# Fitting a minibinder to the mixed surface of RimM

How does a small protein cover greasy side chains, satisfy exposed backbone and accommodate charges of both signs, all at once? That is the problem posed by this site on the ribosome maturation factor RimM, from Pseudomonadota. Every structure here is computed, and every verdict on binding is a prediction drawn from a modelled interface, not a measurement.

Our target: MTNEKNSGAEPIVLGALHGAYGLKGWVRVQPFQGTSALLGSKHWQHVLPDGEVRPVELEKAKLHGAGIVAKFQGIDTPEDAAALRGAVALYRKDFPEAEENEYYWVDLIGCDVVNKEGQSIGQVKGMIDNGVHDILNVKRADGKEVLIPFVEDYLAEVNVEAKKIVVDWDPSWD

Our starting minibinder: QPYSLSSLLSLSEEDIKKMSSNELIEAIIDVLEFMDEGYEEYEEELEKALEALKKEFNRQNGAQYRRIYAQ

Predicted structure:
């Protein structure tokens, strides 16, 4: 069985389907964090309890209280809606397109970080939100961590396709 | 395996931090189903469990879908 971190093709779970909303096939959806990816994509995947992944054809999704209610093609009764018990996910390719200078955290994690002089600083192991900035948590080859704010002043280049971030960062600031 | 109501209500923060992503998803769905079934005398406890499980799931996995700007 492939480790989830070693397979870029696995869908990313974003919420849970947990019952019928009304009598016409709408489904209650509990998002796990924010709603923007789910509301911004029509290519939802149903993850069944056994782990099988199947596409569902989204007709409409909307906010309802703190959650989402969704209508899918062919899901027209409360029994149909209940049969969708499980998780909802998106493949990375189906996330809403990022705008210029907008990045998904998932695309930044794993990037190699080098300075403008070509010296390797490390690899992004995670992201931190300190309430003011998003911060790259960069793991150095020696295992120590470097925290680099994700702001234009420090970012000479962000190339998520090449998995490379060039920073204007002085090694002595560590 | 499905989580019983009593096991969900007895999860400590330490227990939750040890759960895998898949275990967290299963527990979240089970909590939601108990809430949907109208276990009103445990509503506050179920809501606390839901939020704790989601918080840990997001700690392990939330980076995968968050969008940010370079300022």
């Amino acid at each position: 069985m492939t480790n989830e971190k070693n397979s870029g093709a696995e869908p990313i779970v974003l919420g849970a389907l947990h019952g019928a909303y009304g009598l016409k096939g709408w489904v209650r959806v509990q998002p796990f964090q924010g709603t923007s990816a789910l509301l911004g994509s029509k290519h939802w995947q149903h993850v069944l309890p056994d782990g099988e992944v199947r596409p569902v054809e989204l007709e409409k999704a909307k906010l309802h209280g703190a959650g989402i209610v969704a209508k899918f093609q062919g899901i027209d009764t409360p029994e149909d809606a209940a049969a969708l018990r499980g998780a909802v996910a998106l493949y990375r390719k189906d996330f809403p397109e990022a705008e210029e200078n907008e990045y998904y955290w998932v695309d930044l994690i794993g990037c190699d970080v080098v300075n403008k002089e070509g010296q390797s600083i490390g690899q992004v192991k995670g992201m931190i939100d300190n309430g003011v900035h998003d911060i790259l948590n960069v793991k150095r080859a020696d295992g120590k961590e470097v925290l680099i704010p994700f702001v234009e002043d420090y970012l000479a280049e962000v190339n998520v396709e090449a998995k490379k971030i060039v920073v204007d960062w002085d090694p002595s600031w560590d | 395996q499905p989580y019983s109501l009593s096991s969900l209500l007895s999860l400590s923060e330490e227990d939750i931090k040890k759960m895998s992503s898949n275990e967290l998803i299963e527990a979240i769905i089970d909590v939601l189903e108990f809430m949907d079934e109208g276990y009103e005398e445990y509503e506050e406890e179920l809501e606390k469990a839901l939020e704790a499980l989601k918080k840990e799931f997001n700690r392990q996995n939330g980076a995968q879908y968050r969008r940010i700007y370079a300022q």

The binder's third helix, including positions 22 to 36, lies against RimM's His18 and Arg85, while its fourth, including 54 to 58, meets RimM's Phe32. A tail follows, with a loop at 63 to 66, a short strand at 67 to 69 beside RimM's Tyr103, and a two-residue tip. Each candidate makes several changes to the incumbent, the best design so far.

## Leucine in place of Asn58, proline in place of Arg67, valine in place of Ile68, isoleucine in place of Ala70

This candidate ranks higher than the start. Ile70 keeps alanine's contact with target Phe150 and extends to target Tyr103, Val151, Glu152 and Leu155. Leu58 trades a hydrogen bond for packing against target Phe32, Pro67 gives up a salt bridge, and Val68 preserves the strand pairing. Extra nonpolar burial plausibly outweighs the lost polar contacts. All four changes carry forward.

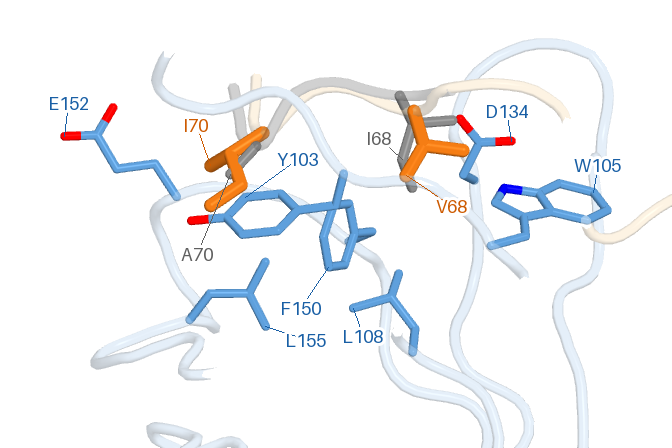
Valine in place of Ile68 and isoleucine in place of Ala70 near target Tyr103 and Phe150, with old side chains gray, new ones orange and target residues blue. In every panel, a dashed line is a polar contact in that particular model; the discussion ignores those that don't recur across predictions.

## Serine in place of Gln1, methionine in place of Ile25, glutamine in place of Arg66

Here the candidate comes out ahead in the prediction. Gln66 surrenders salt bridges to target Asp129 and Asp134, but hydrogen-bonds to target Gln33 and keeps its backbone bond to target Trp105. Flexible Met25 reaches target Phe32, while the terminal Ser1 hardly participates. We cannot divide the credit, and we keep all three.

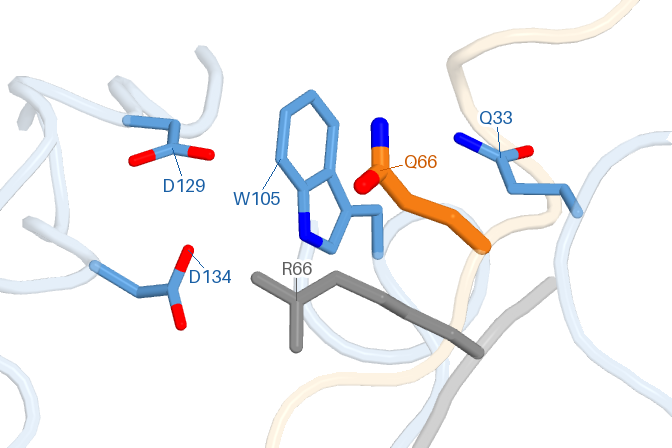
Glutamine in place of Arg66, with target Gln33, Trp105, Asp129 and Asp134.

## Asparagine in place of Leu32, phenylalanine in place of Tyr65, glutamate in place of Val68, methionine in place of Gln71

The result ranks far lower, so the incumbent stays. The model cannot place this binder reliably, leaving only the old contacts to guide us. Val68 sits among target aromatics and beside target Asp134, where glutamate would probably bury a charge next to a like charge.

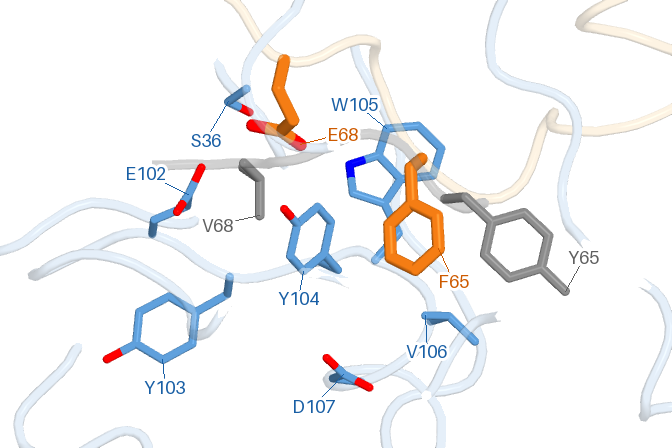
Glutamate in place of Val68 and phenylalanine in place of Tyr65, overlaid on the incumbent's pose near target Tyr103, Trp105 and Val106.

## Leucine in place of Asn22, valine in place of Ile29, aspartate in place of Glu33

These changes come out far behind in the prediction. Asp33 retains the salt bridge to target Arg85 but, one carbon shorter, loses glutamate's packing there. Leu22 and Val29 only graze the target, and the binder's Glu26 loses its own bridge to that arginine. A looser fit around it may be the cost.

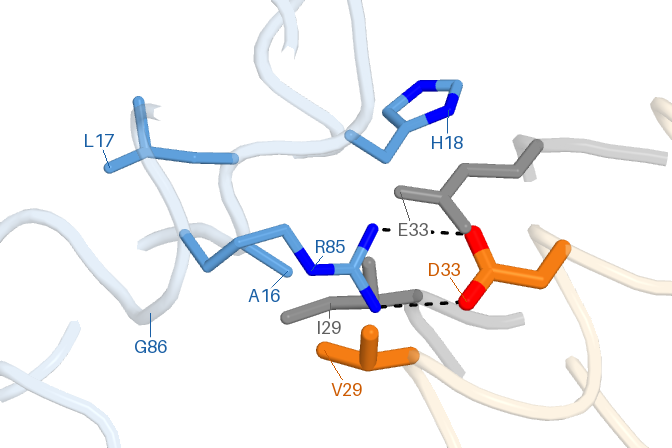
Valine in place of Ile29 and aspartate in place of Glu33, near target His18 and Arg85.

## Valine in place of Ile29, glycine in place of Tyr65

This pair ranks higher and gives us a new incumbent. Val29 now rests against target His18 and Arg85, where isoleucine meets target Arg85 and Gly86. Gly65 sheds tyrosine's packing, yet its neighbours gain: Ala63 engages target Gln33 and Trp105, and Gln64 reaches target Ile12. Perhaps glycine's flexibility lets the loop settle.

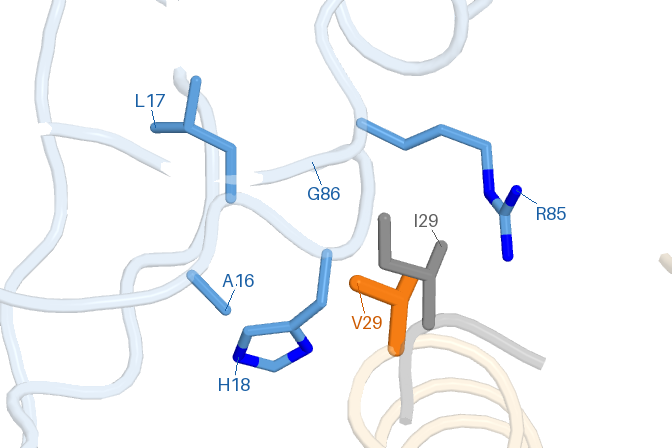
Valine in place of Ile29, with target His18, Arg85 and Gly86.

## Aspartate in place of Glu33, tyrosine in place of Gly65

The prediction puts this candidate far behind. Tyr65 packs against target Ile12, Arg92, Phe95 and Val106, well beyond glycine's light touch. On the helix, though, Val29 and Asp30 lose hold of target Arg85, even as Asp33 bridges to it. The added loop contacts apparently do not compensate.

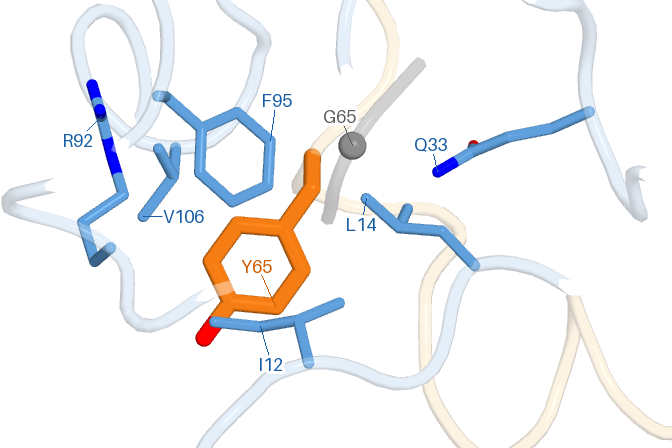
Tyrosine in place of Gly65, among target Ile12, Arg92, Phe95 and Val106.

## Methionine in place of Leu32 and of Val68, lysine in place of Pro67 and of Gln71

Together these rank far lower. Both methionines find additional partners, and Lys67 adds a salt bridge to target Glu102, so the contacts explain little. One possible cost lies at the tip, where Lys71 loses the backbone pairing with target Glu152.

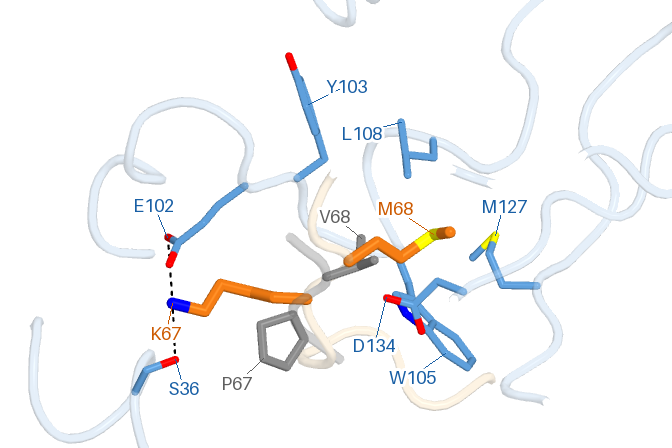
Methionine in place of Val68 and lysine in place of Pro67, near target Glu102, Trp105 and Leu108.

## Isoleucine in place of Met25, aspartate in place of Glu33, proline in place of Ala63, tyrosine in place of Gly65

The incumbent stays far ahead in the prediction. Ile25 loses methionine's contact with target Phe32. Pro63, with its constrained backbone, lacks alanine's hydrogen bond to target Gln33. Either loss could matter, but Asp33 and Tyr65 already fare poorly together without them.

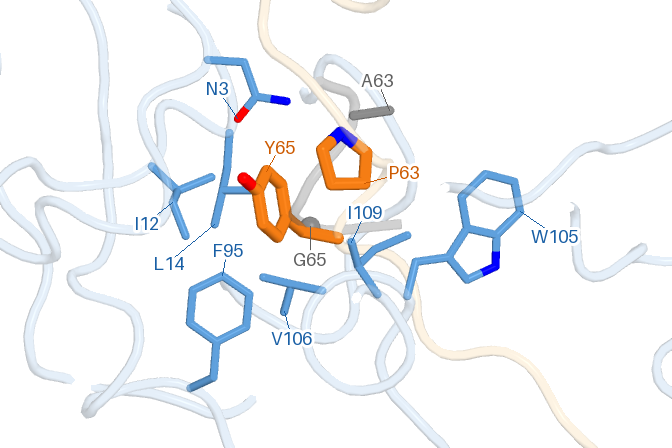
Tyrosine in place of Gly65 and proline in place of Ala63, near target Ile12, Phe95 and Trp105.

## Tryptophan in place of Asn22, glutamine in place of Leu58, isoleucine in place of Gln66

This combination ranks far below the incumbent. Trp22 exchanges a hydrogen bond for packing at target Pro49, and Gln58 makes the opposite exchange at target Phe32. Ile66 loses both packing and backbone pairing with target Trp105, which may loosen the entrance to the binder's strand.

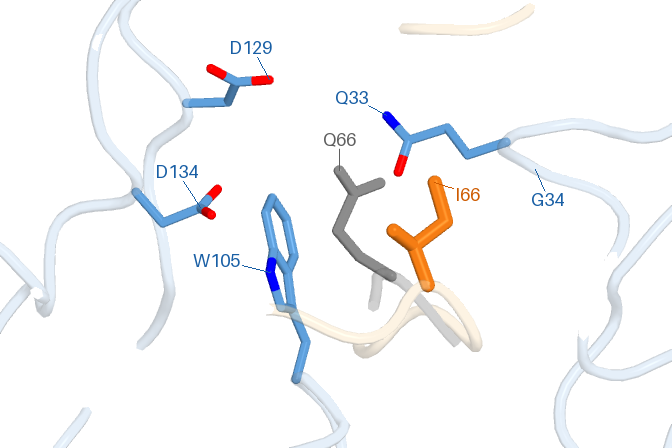
Isoleucine in place of Gln66, with target Gln33, Gly34 and Trp105.

## Isoleucine in place of Met25, glutamate in place of Gln64, valine in place of Tyr69

We get a lower-ranking design. Glu64 leaves glutamine's partners, target Ile12 and Val106, and approaches target Asp134, where repulsion is likely. The loop's backbone bonds rearrange too. Val69 cannot make tyrosine's hydrogen bond to target Glu102, and Ile25 again misses target Phe32.

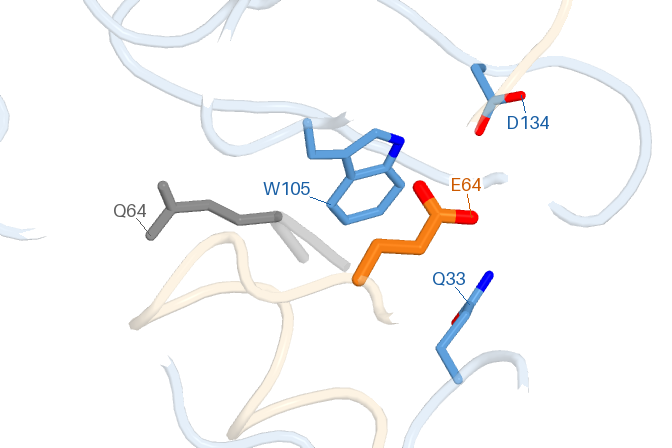
Glutamate in place of Gln64 near target Gln33, Trp105 and Asp134, with the incumbent overlaid on the new pose.

## Tryptophan in place of Met25, histidine in place of Pro67

In the prediction, this pair falls far behind. Trp25 keeps methionine's partners and spreads onto target Val47, Leu48 and Pro49, while His67 adds contact with target Glu102. Meanwhile Val29 loses target His18, and Ala63 its bond to target Gln33. The extra bulk may shift the binder, though the contacts leave that uncertain.

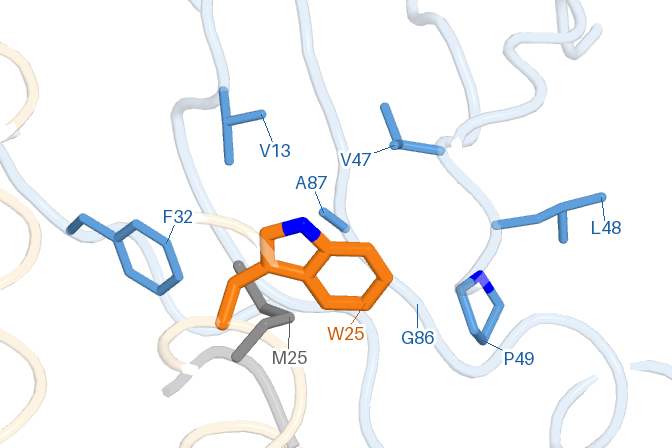
Tryptophan in place of Met25, with target Phe32, Val47, Pro49 and Ala87.

## Isoleucine in place of Leu32, serine in place of Asp36, arginine in place of Phe57

This candidate ranks far lower, and its placement is too uncertain to read new contacts. In the incumbent, Phe57 covers target Val13 and Phe32, a greasy patch unlikely to welcome arginine. Leu32 and Asp36 both engage target His18, so altered branching and a shorter reach could hurt as well.

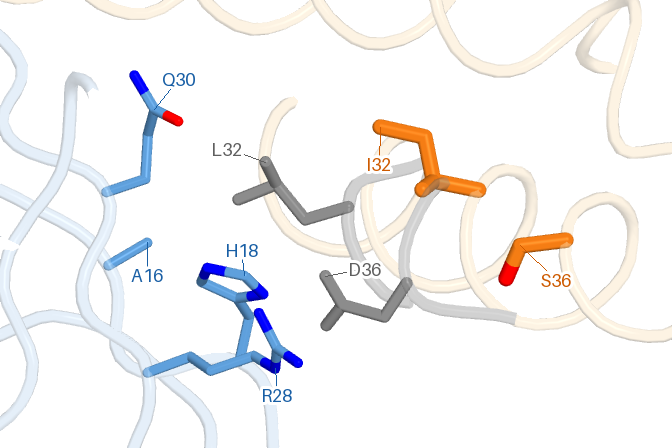
Isoleucine in place of Leu32 and serine in place of Asp36, overlaid on the incumbent's pose near target His18, Arg28 and Gln30.

## Asparagine in place of Glu26, phenylalanine in place of Leu32, aspartate in place of Glu33, glycine in place of Ala63

The four leave the design far behind in the prediction. Phe32 keeps leucine's partners and Asp33 keeps the bridge to target Arg85, but neutral Asn26 forfeits its own, and Val29 slips off that arginine. Gly63 loses alanine's packing against target Trp105. Both helix and loop appear less well seated.

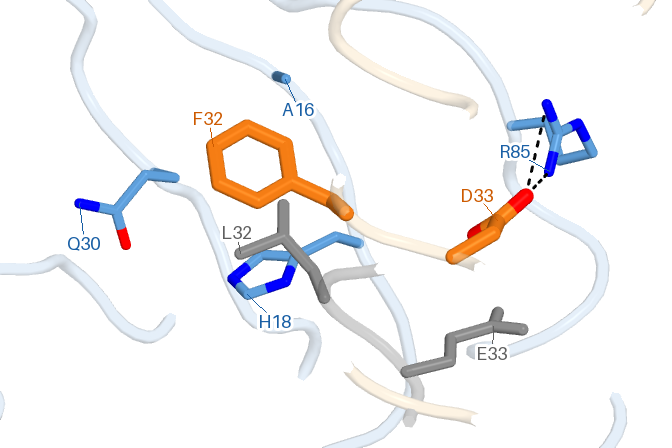
Phenylalanine in place of Leu32 and aspartate in place of Glu33, near target His18, Gln30 and Arg85.

## Leucine in place of Met25, asparagine in place of Val29, tyrosine in place of Asp36

Against the incumbent, this ranks far lower. Leu25 retains target Ala87 but not target Phe32, and neither Asn29 nor Tyr36 keeps its predecessor's contact with target His18. Asn29 does bond to the backbone of target Gly86, perhaps too little reward for taking an amide out of water.

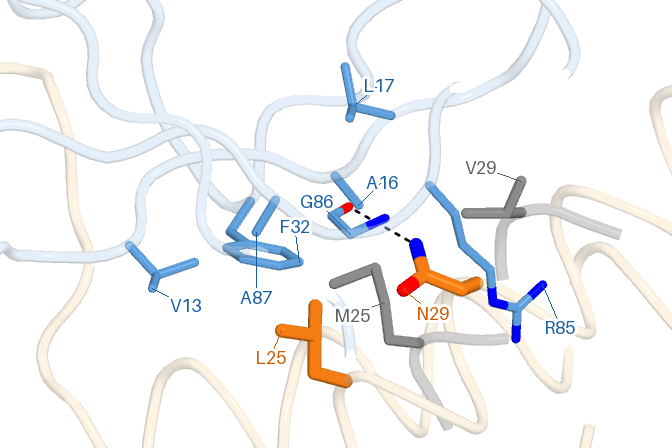
Asparagine in place of Val29 and leucine in place of Met25, near target Phe32, Arg85, Gly86 and Ala87.

## Valine in place of Met25, tyrosine in place of Ile28 and of Gln71, histidine in place of Lys54

The candidate comes out far behind in the prediction. Tyr71 preserves the tip's backbone bond, which turns our attention to target Phe32. Tyr28 and His54 still touch it, but short Val25 only brushes it and Leu58 loses contact. The new rings may disturb the packing there.

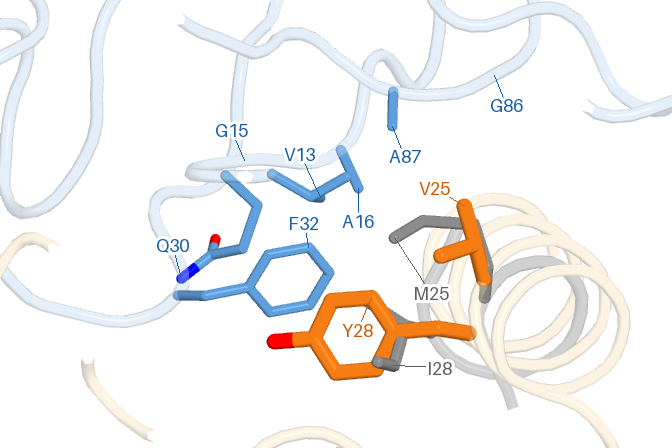
Valine in place of Met25 and tyrosine in place of Ile28, near target Ala16, Gln30 and Phe32.

## Methionine in place of Glu26, isoleucine in place of Val29, tyrosine in place of Gly65 and of Gln66

This design ranks lower. Met26 trades a salt bridge to target Arg85 for contact with target Pro49, and Ile29 meets target Gly86 instead of His18. Both tyrosines find packing, but Tyr66 loses the backbone bond to target Trp105. The added bulk seems not to repay the lost polar contacts.

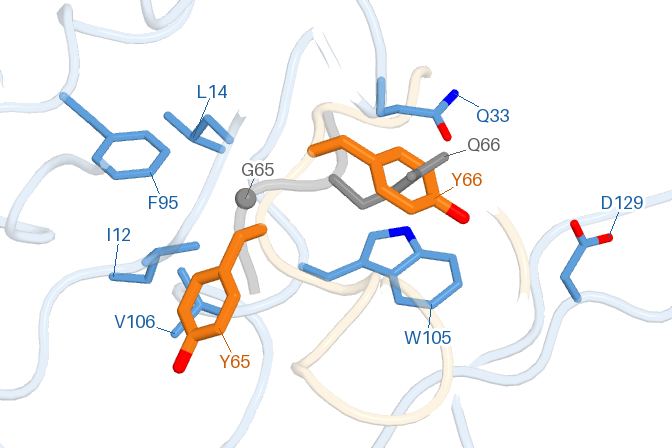
Tyrosine in place of Gln66 and of Gly65, near target Ile12, Gln33, Phe95 and Trp105.

## The changes we keep, and what RimM wants

The best design overall is the candidate that pairs Val29 with Gly65 and inherits Ser1, Met25, Leu58, Gln66, Pro67, Val68 and Ile70. It ranks far higher than the start, and its interface is confidently predicted.

Its sequence: SPYSLSSLLSLSEEDIKKMSSNELMEAIVDVLEFMDEGYEEYEEELEKALEALKKEFLRQNGAQGQPVYIQ

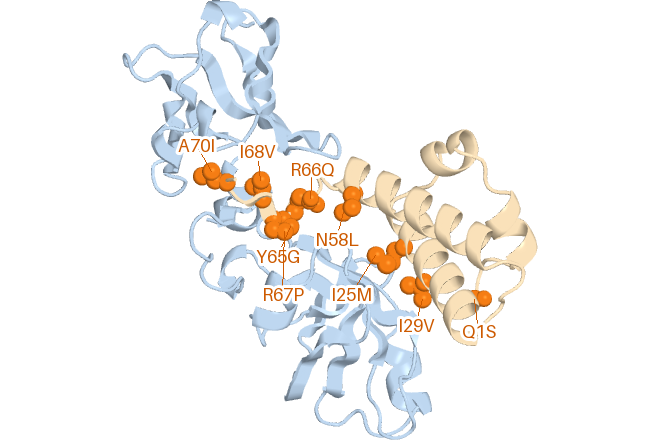
The whole final complex, with RimM pale blue, the binder pale orange and side chains that differ from the start as orange spheres.

Since the changes come in groups, preferences at single positions remain inferences. On the helices, the predictions favor nonpolar Met25, Ile28, Phe57 and Leu58 around target Phe32, with aliphatic Val29 and Leu32 and hydrogen-bonding Asp36 at target His18. They favor the acids Glu26, Asp30 and Glu33 around target Arg85. Every candidate that shortens Glu33 or replaces Leu32 ranks far lower.

Along the tail, they favor small Ala63 and Gly65, neutral Gln64 and Gln66, and backbone pairing from positions 64, 66, 68, 70 and 71. Compact Val68 and larger Ile70 supply nonpolar cover for target Tyr103 and Phe150. They discourage acids near target Asp134, charge on the greasy patches, and bulk that gains contacts for one residue while its neighbours lose theirs.